# A minibinder at the helix and strand edge of L-threonylcarbamoyladenylate synthase

## The starting interface

The starting design was a 64-residue minibinder set against a helix and an exposed strand of its target, L-threonylcarbamoyladenylate synthase from Saprospiraceae.

Target sequence: MMNFLEEAEFSAQLILKNEVILYPTDTIWGIGANINDKSSVERVASIKQRPPNKSFIVLVNSLEMLKRYVIRLHPRIETLLYFHKQPLSIIYPHVKDIPDYLLADDKSLAIRVCHHPFCKELIRILDQPLISTSANFSGEPSPGDFSEINPLLLHKVDYVVEFGRIQKEKSQPSVIAKYDEEGELIFIRE

Starting design: MSEKMKRPVAELLEMELIFPVNGETKRYLMSDFVQGEGIPTDEETREALARVVDAFLEFARENQ

Predicted structure:
């Protein structure tokens, strides 16, 4: 059995070989792929039974890493992210060094700083953002924990991470917001 | 709290949080989520602000 660090390394090597994994996050379990391989990203959409341009979130492991990909991060948002511990996804209007096929039509991208220890280590090894989308078929409810993941989905990915399959509490999707040019947060209802 | 952090903390507490609800827009300040006392000591300030941010995020999650 791989320990925590060995599994993070193994998972990172799979992603860099353009394979698709199912992995734990600081919210619900996610499906991940190499952001730099378009066919792997398309495969994730296919596995999910596809919403068109329904956006993926990408995960980074720190505020410092986030700053590598966001243009003109407002100081208020930076301070918020410094203190926050609960999951927060923000739609950033201007990003850099992200493949265009991941961006929304207006060039925005939803990014979350992920606090899950396995995710943080996996992303550290990858040294690039990791695609994340909920581990459920489109139209089905988001799973609250590993046991709620549809077994058919488990068979469609190349690897299912062993770490974190037993959780103390059910997970929920993150808060999603965008910010305006004044650095104020606008919360998205849906 | 160090002098370097006083201005960023003040600006964070002034952040406006905007929730569109039923054709109206509800607005809150981050400072609306401060509980109890005012400014704590250096290390207590960091933990207290983390709790304010977390209370806000919990409120946001409940209202999304």
């Amino acid at each position: 059995m791989m320990n925590f660090l060995e599994e993070a390394e193994f998972s990172a090597q799979l992603i860099l070989k353009n394979e698709v994994i199912l992995y734990p996050t600081d919210t619900i379990w996610g499906i991940g792929a190499n952001i730099n391989d378009k066919s792997s990203v398309e495969r994730v959409a296919s596995i999910k039974q596809r919403p068109p341009n329904k956006s993926f979130i990408v995960l980074v492991n720190s505020l410092e890493m986030l700053k590598r990909y966001v243009i003109r991060l407002h100081p208020r948002i930076e301070t918020l992210l410094y203190f926050h511990k609960q999951p927060l996804s923000i739609i950033y209007p201007h990003v850099k060094d992200i493949p265009d096929y991941l961006l929304a039509d207006d060039k925005s991208l939803a990014i979350r700083v992920c606090h899950h220890p396995f995710c943080k280590e996996l992303i550290r090894i990858l040294d690039q953002p990791l695609i994340s989308t909920s581990a459920n078929f489109s139209g089905e409810p988001s799973p609250g924990d590993f046991s709620e993941i549809n077994p058919l989905l488990l068979h469609k990915v190349d690897y299912v991470v062993e770490f974190g399959r037993i959780q103390k509490e059910k997970s929920q999707p993150s808060v999603i917001a965008k910010y305006d040019e004044e650095g104020e947060l606008i919360f998205i209802r849906e | 709290m160090s002098e370097k952090m006083k201005r960023p903390v003040a600006e964070l507490l002034e952040m406006e949080l905007i929730f569109p609800v039923n054709g109206e827009t509800k607005r809150y300040l981050m400072s609306d989520f401060v509980q109890g006392e005012g400014i704590p000591t250096d290390e207590e300030t960091r933990e207290a602000l983390a709790r304010v941010v977390d209370a806000f995020l919990e409120f946001a999650r409940e209202n999304q």

The binder's two helices gathered around target L80 and F83. Its first strand paired with the target's through backbone hydrogen bonds, from binder E16 and I18 to target L185 and F187, while the far end of helix 2 reached target Q86 and V175.

All structures here were computed, and every effect on binding is a prediction drawn from them, not a measurement. Each candidate was made from the reference, the best design up to that point, and compared with it.

## The first strand and helix 2

F19N with L49A was predicted to diminish binding. Binder F19 had rested on target F187, and binder L49 on target F83. Both edits removed hydrophobic surface from an aromatic partner, which may explain why the candidate could not be placed reliably, though their effects were not separated.

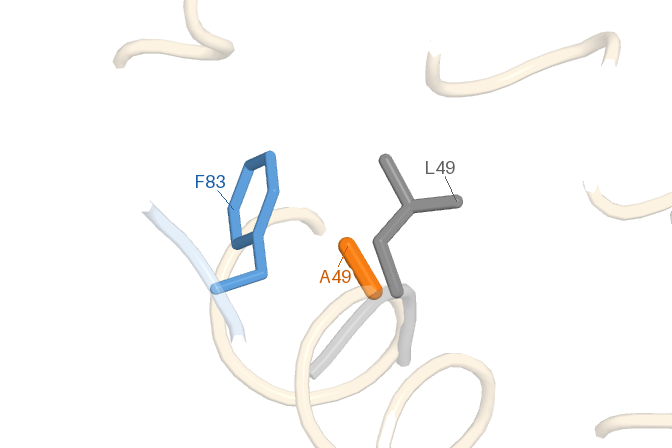
L49A beside target F83, with the old side chain gray, the new one orange and target residues blue. Only one of the repeated predictions is pictured each time, with dashes for its possible hydrogen bonds; only those that persist from model to model count as bonds in the text.

With P20E, predicted affinity fell. Binder P20, in the first strand, had only grazed target F187 and R189, and the variant found no convincing pose. Such light contacts do not explain the loss.

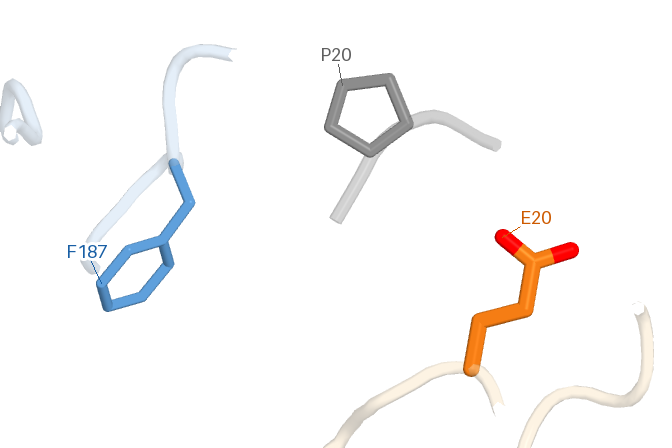
P20E laid onto the earlier pose, near target F187.

P20T was also predicted to bind worse, and its placement was uncertain. Since a neutral replacement fared poorly too, charge alone seems an unlikely cause. The proline ring, which restricts the backbone, may have helped shape the strand.

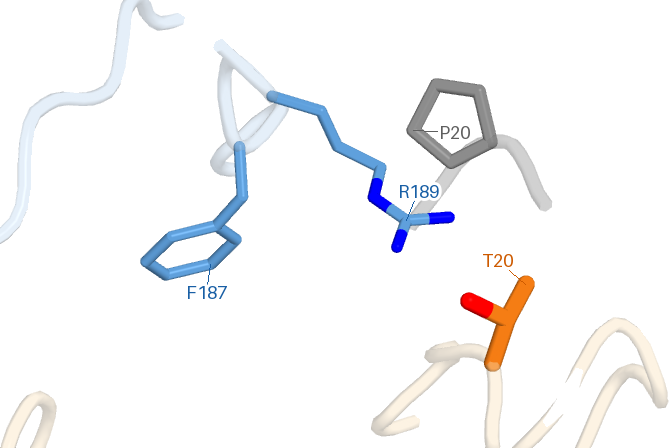
P20T laid onto the earlier pose, near target F187 and R189.

R61L lowered predicted affinity. Late in helix 2, binder R61 had hydrogen-bonded to target Q172 and lain against target V175. Leucine offers a nonpolar surface but no side-chain hydrogen bond, a possible reason that no dependable complex emerged.

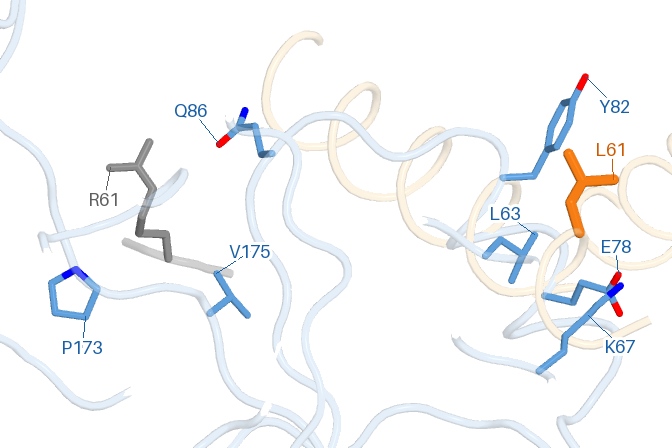
R61L laid onto the earlier pose, with target residues including Q86, P173 and V175.

A50S with V53I left predicted binding about the same. Binder A50 had scarcely met target F83 and K85, whereas serine hydrogen-bonded to the F83 backbone and leaned on K85. Binder I53 covered target L80, F83 and H84 as valine had, and binder R46 gained a hydrogen bond to the backbone of target Y82. The added contacts brought no clear advantage, and neither edit was kept.

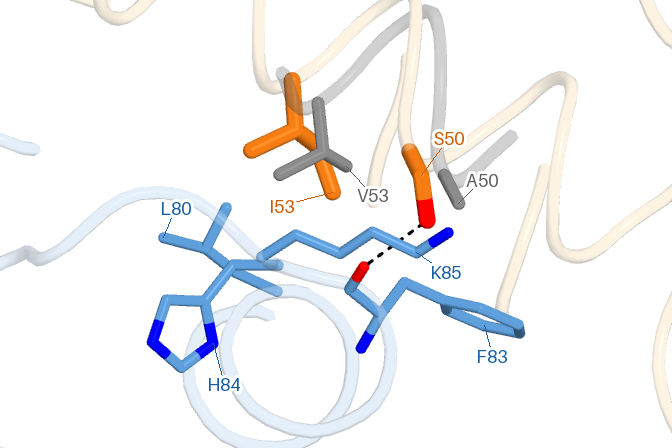
A50S and V53I with target L80, F83, H84 and K85.

## The rim of the site

The candidate carrying M15W and A60Y was predicted to bind worse. Binder M15, in the loop before the first strand, had nestled among target R76, I77, L80 and L185, while binder A60 faced target V175 and F187. Either large ring could have crowded its site, but the pose was too uncertain to tell.

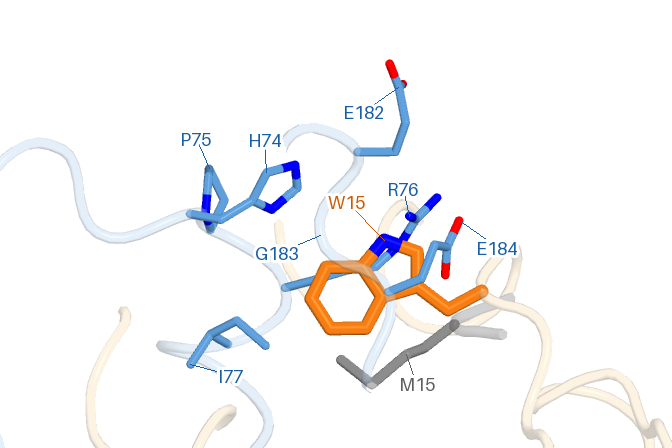
M15W laid onto the earlier pose, near target residues including R76, I77 and E184.

Combining P20E with E58K was predicted to diminish binding, leaving no well-defined complex. Binder E58 in helix 2 had only brushed target Q86. Because P20E had been unfavorable alone, the result said little about reversing the charge at position 58.

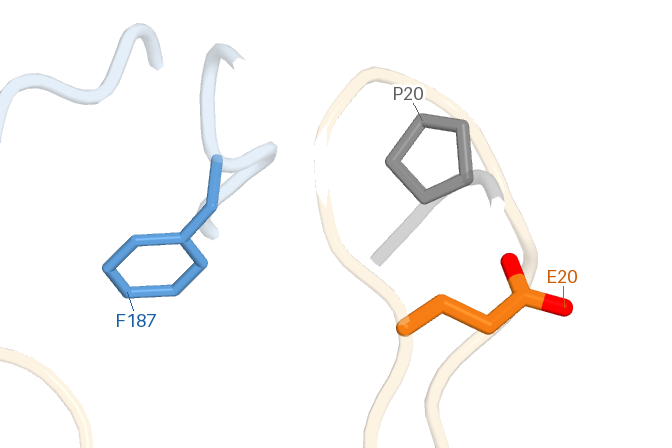
P20E laid onto the earlier pose, beside target F187.

Predicted affinity fell with R61V, and the binder's position became doubtful. Like leucine, valine could not replace the arginine's hydrogen bond to target Q172. Its branching near the backbone also tends to suit helices poorly.

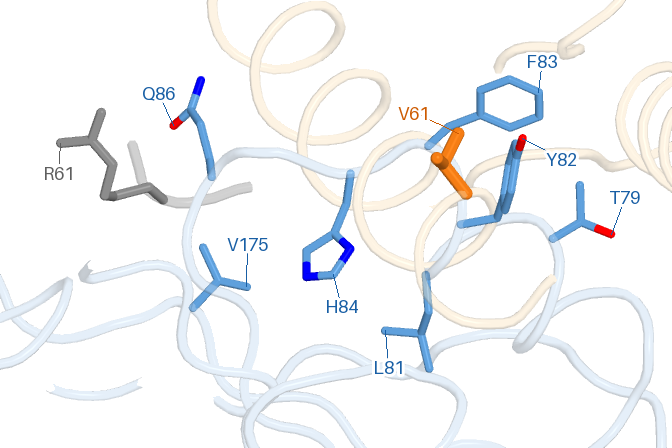
R61V laid onto the earlier pose, with target residues including H84, Q86 and V175.

V9Y together with R61S was predicted to bind worse, without a trustworthy pose. Binder V9 in helix 1 had touched target F83, where tyrosine would need more room. Serine is polar but probably too short to reach target Q172. That fitted the other results at position 61, although V9Y may have contributed.

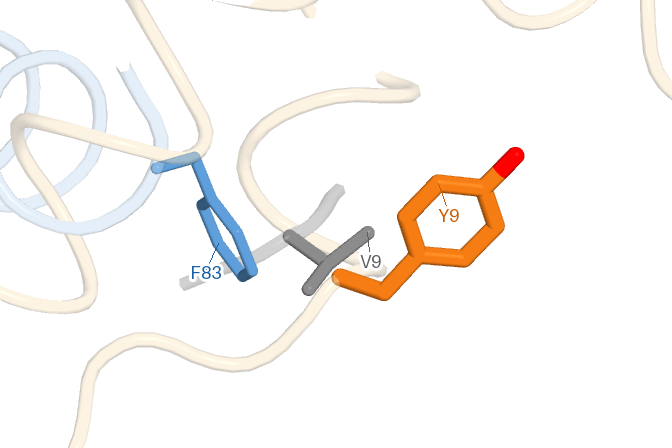
V9Y laid onto the earlier pose, beside target F83.

I18L with E58D made little difference to predicted affinity, and neither was carried forward. Binder L18 kept the backbone bonds to target L185 and F187 and the contact with I186, as expected where pairing runs through the main chain. Binder D58 and R61 both gained hydrogen bonds to target Q86. Perhaps offsetting this, binder D54 lost its bonds to the backbone of target K85 and Q86, and binder V53 left target F83.

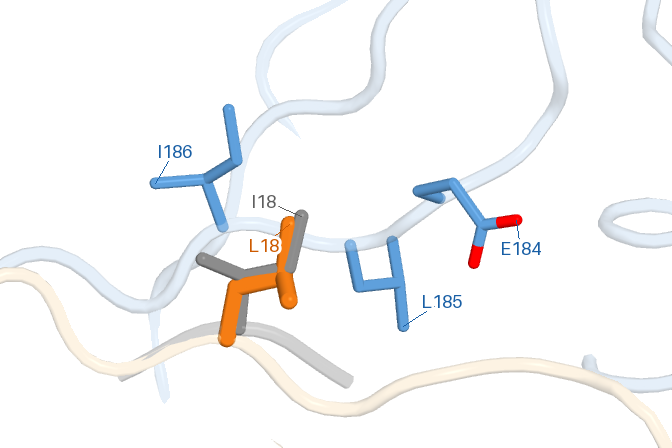
I18L along target E184, L185 and I186.

E47D with D54M was predicted to diminish binding and gave no reliable placement. Binder E47 had formed a salt bridge with target K85, and binder D54 had hydrogen-bonded to the backbone of target K85 and Q86. Aspartate shortens the first reach and methionine removes the second carboxylate, so either edit might have loosened the hold on this loop.

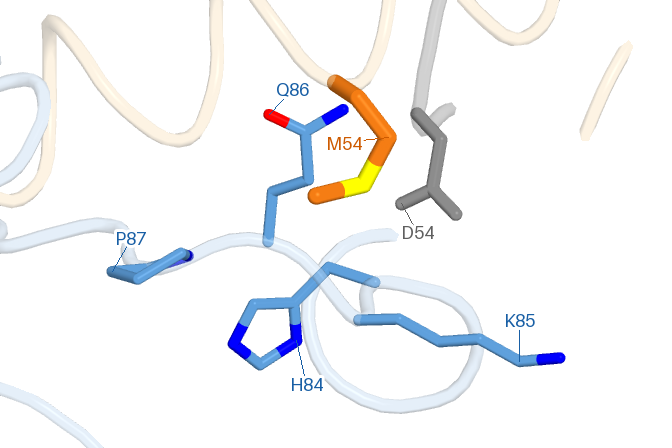
D54M laid onto the earlier pose, near target H84, K85, Q86 and P87.

On its own, M15W was predicted to bind worse, so the loss seen with this edit did not require A60Y. No secure pose was found. A flexible methionine could probably thread between target R76, I77, L80 and L185 more easily than a broad, rigid indole.

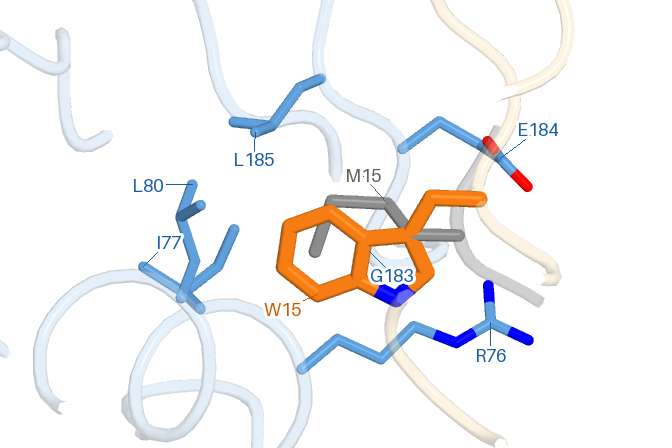
M15W with target residues including R76, I77, L80 and L185.

## The face of helix 2 and the strand pairing

A50I was predicted to boost binding and became the reference. Where alanine had hardly reached, binder I50 lay against target F83 and K85. The gain came although binder E47 lost its salt bridge to target K85 and binder Q64 left target I188. As serine had brought no clear gain alongside V53I, added nonpolar bulk was the likely benefit.

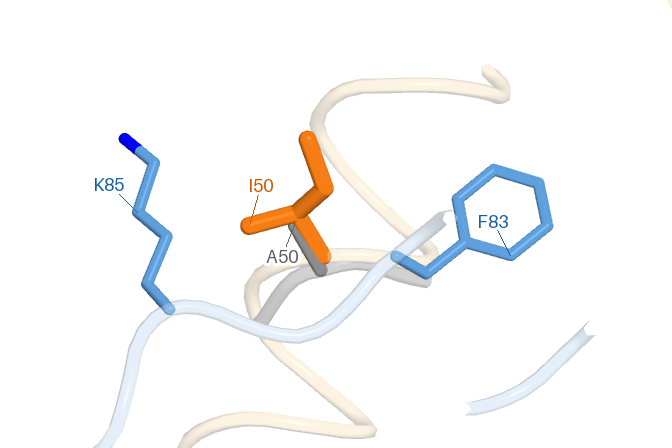
A50I against target F83 and K85.

With E16T and P20E, predicted affinity fell sharply and no credible pose remained. Binder E16 had paired with target L185 while sitting near the like charge of target E184. In this reference, binder P20 rested on target I186. Its earlier results made P20E the likelier cause, though this pair could not settle the matter.

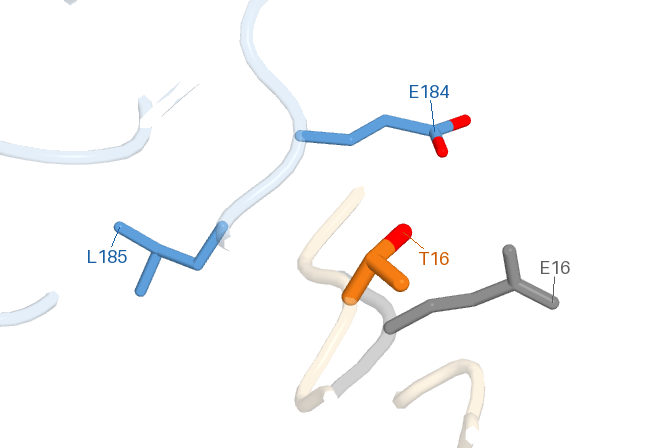
E16T beside target E184 and L185.

E16T with F56Y was predicted to bind far better, and the candidate became the reference. Binder T16 kept the backbone pairing with target L185 and the contact with target E184, presumably without the charge repulsion. Binder F56 had only skimmed target L185 in the preceding reference. Tyrosine instead lay on target V175 and F187 and hydrogen-bonded to the backbone of target R189.

The pose also shifted. Binder R27 formed a salt bridge with target E184, binder P8 met target T79, and binder M15 reached target Y179. Binder L17, R46 and I50 gave up contacts with target F187, Y82 and F83, respectively. Neither edit was tested alone, so the gain belonged to the pair.

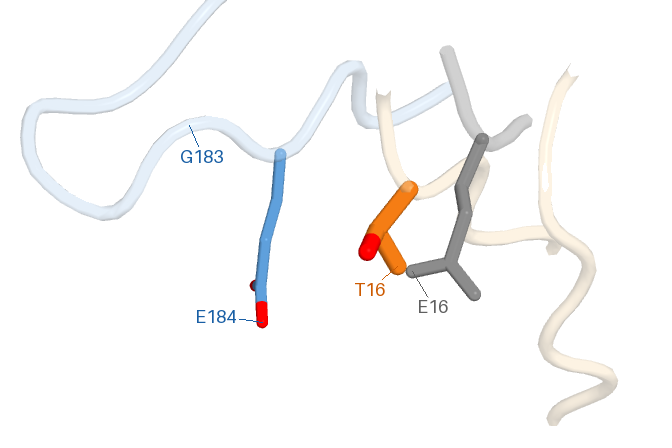
E16T beside target G183 and E184.

V53I left predicted affinity essentially unchanged and was not kept. In the shifted pose, binder V53 lay at the fringe of target H84 and V175, while isoleucine reached target F187. As in the earlier pose, the extra carbon offered no evident benefit.

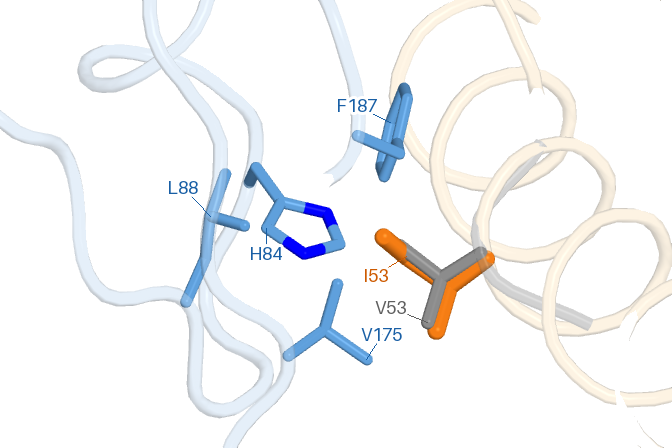
V53I among target H84, L88, V175 and F187.

## The whole interface

The best design carried E16T, A50I and F56Y. It was predicted to bind far better than the start, with a confidently modelled interface.

Final design: MSEKMKRPVAELLEMTLIFPVNGETKRYLMSDFVQGEGIPTDEETREALIRVVDAYLEFARENQ

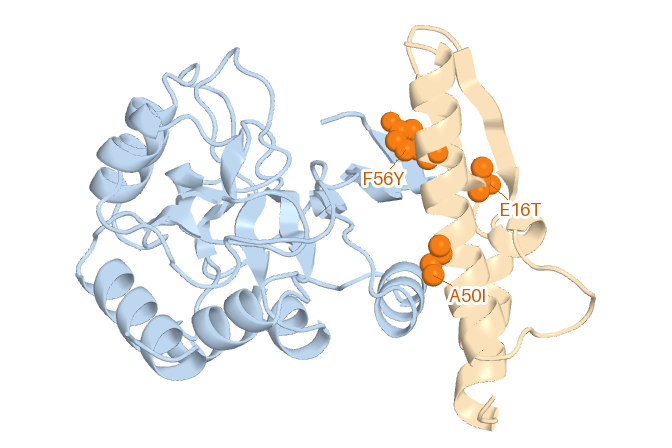
The final complex, with the target pale blue, the binder pale orange and side chains that differ from the start as orange spheres.

The predictions favor a binder that pairs with the target's strand at L185 and F187 and covers the hydrophobic surfaces beside it. In the final model, binder positions 16 and 18 supplied the pairing. Nonpolar binder M5, V9, L12 and L49 covered the patch around target L80 and F83, while binder F19, V52 and Y56 covered target F187. Binder E11 and E14 complemented target R76, and binder R27 complemented target E184.

The favored side chains were isoleucine at binder position 50 and, as a pair, an uncharged threonine at 16 and a tyrosine at 56 that could both pack and hydrogen-bond. Positions 18 and 53 appeared to tolerate similar aliphatic residues. The predictions argue against tryptophan at 15, against glutamate or threonine in place of P20, and against trimming F19 and L49 together. Shorter replacements for R61, and the E47D and D54M pair, were also disfavored in the starting pose, although those residues no longer made clear contacts in the final one.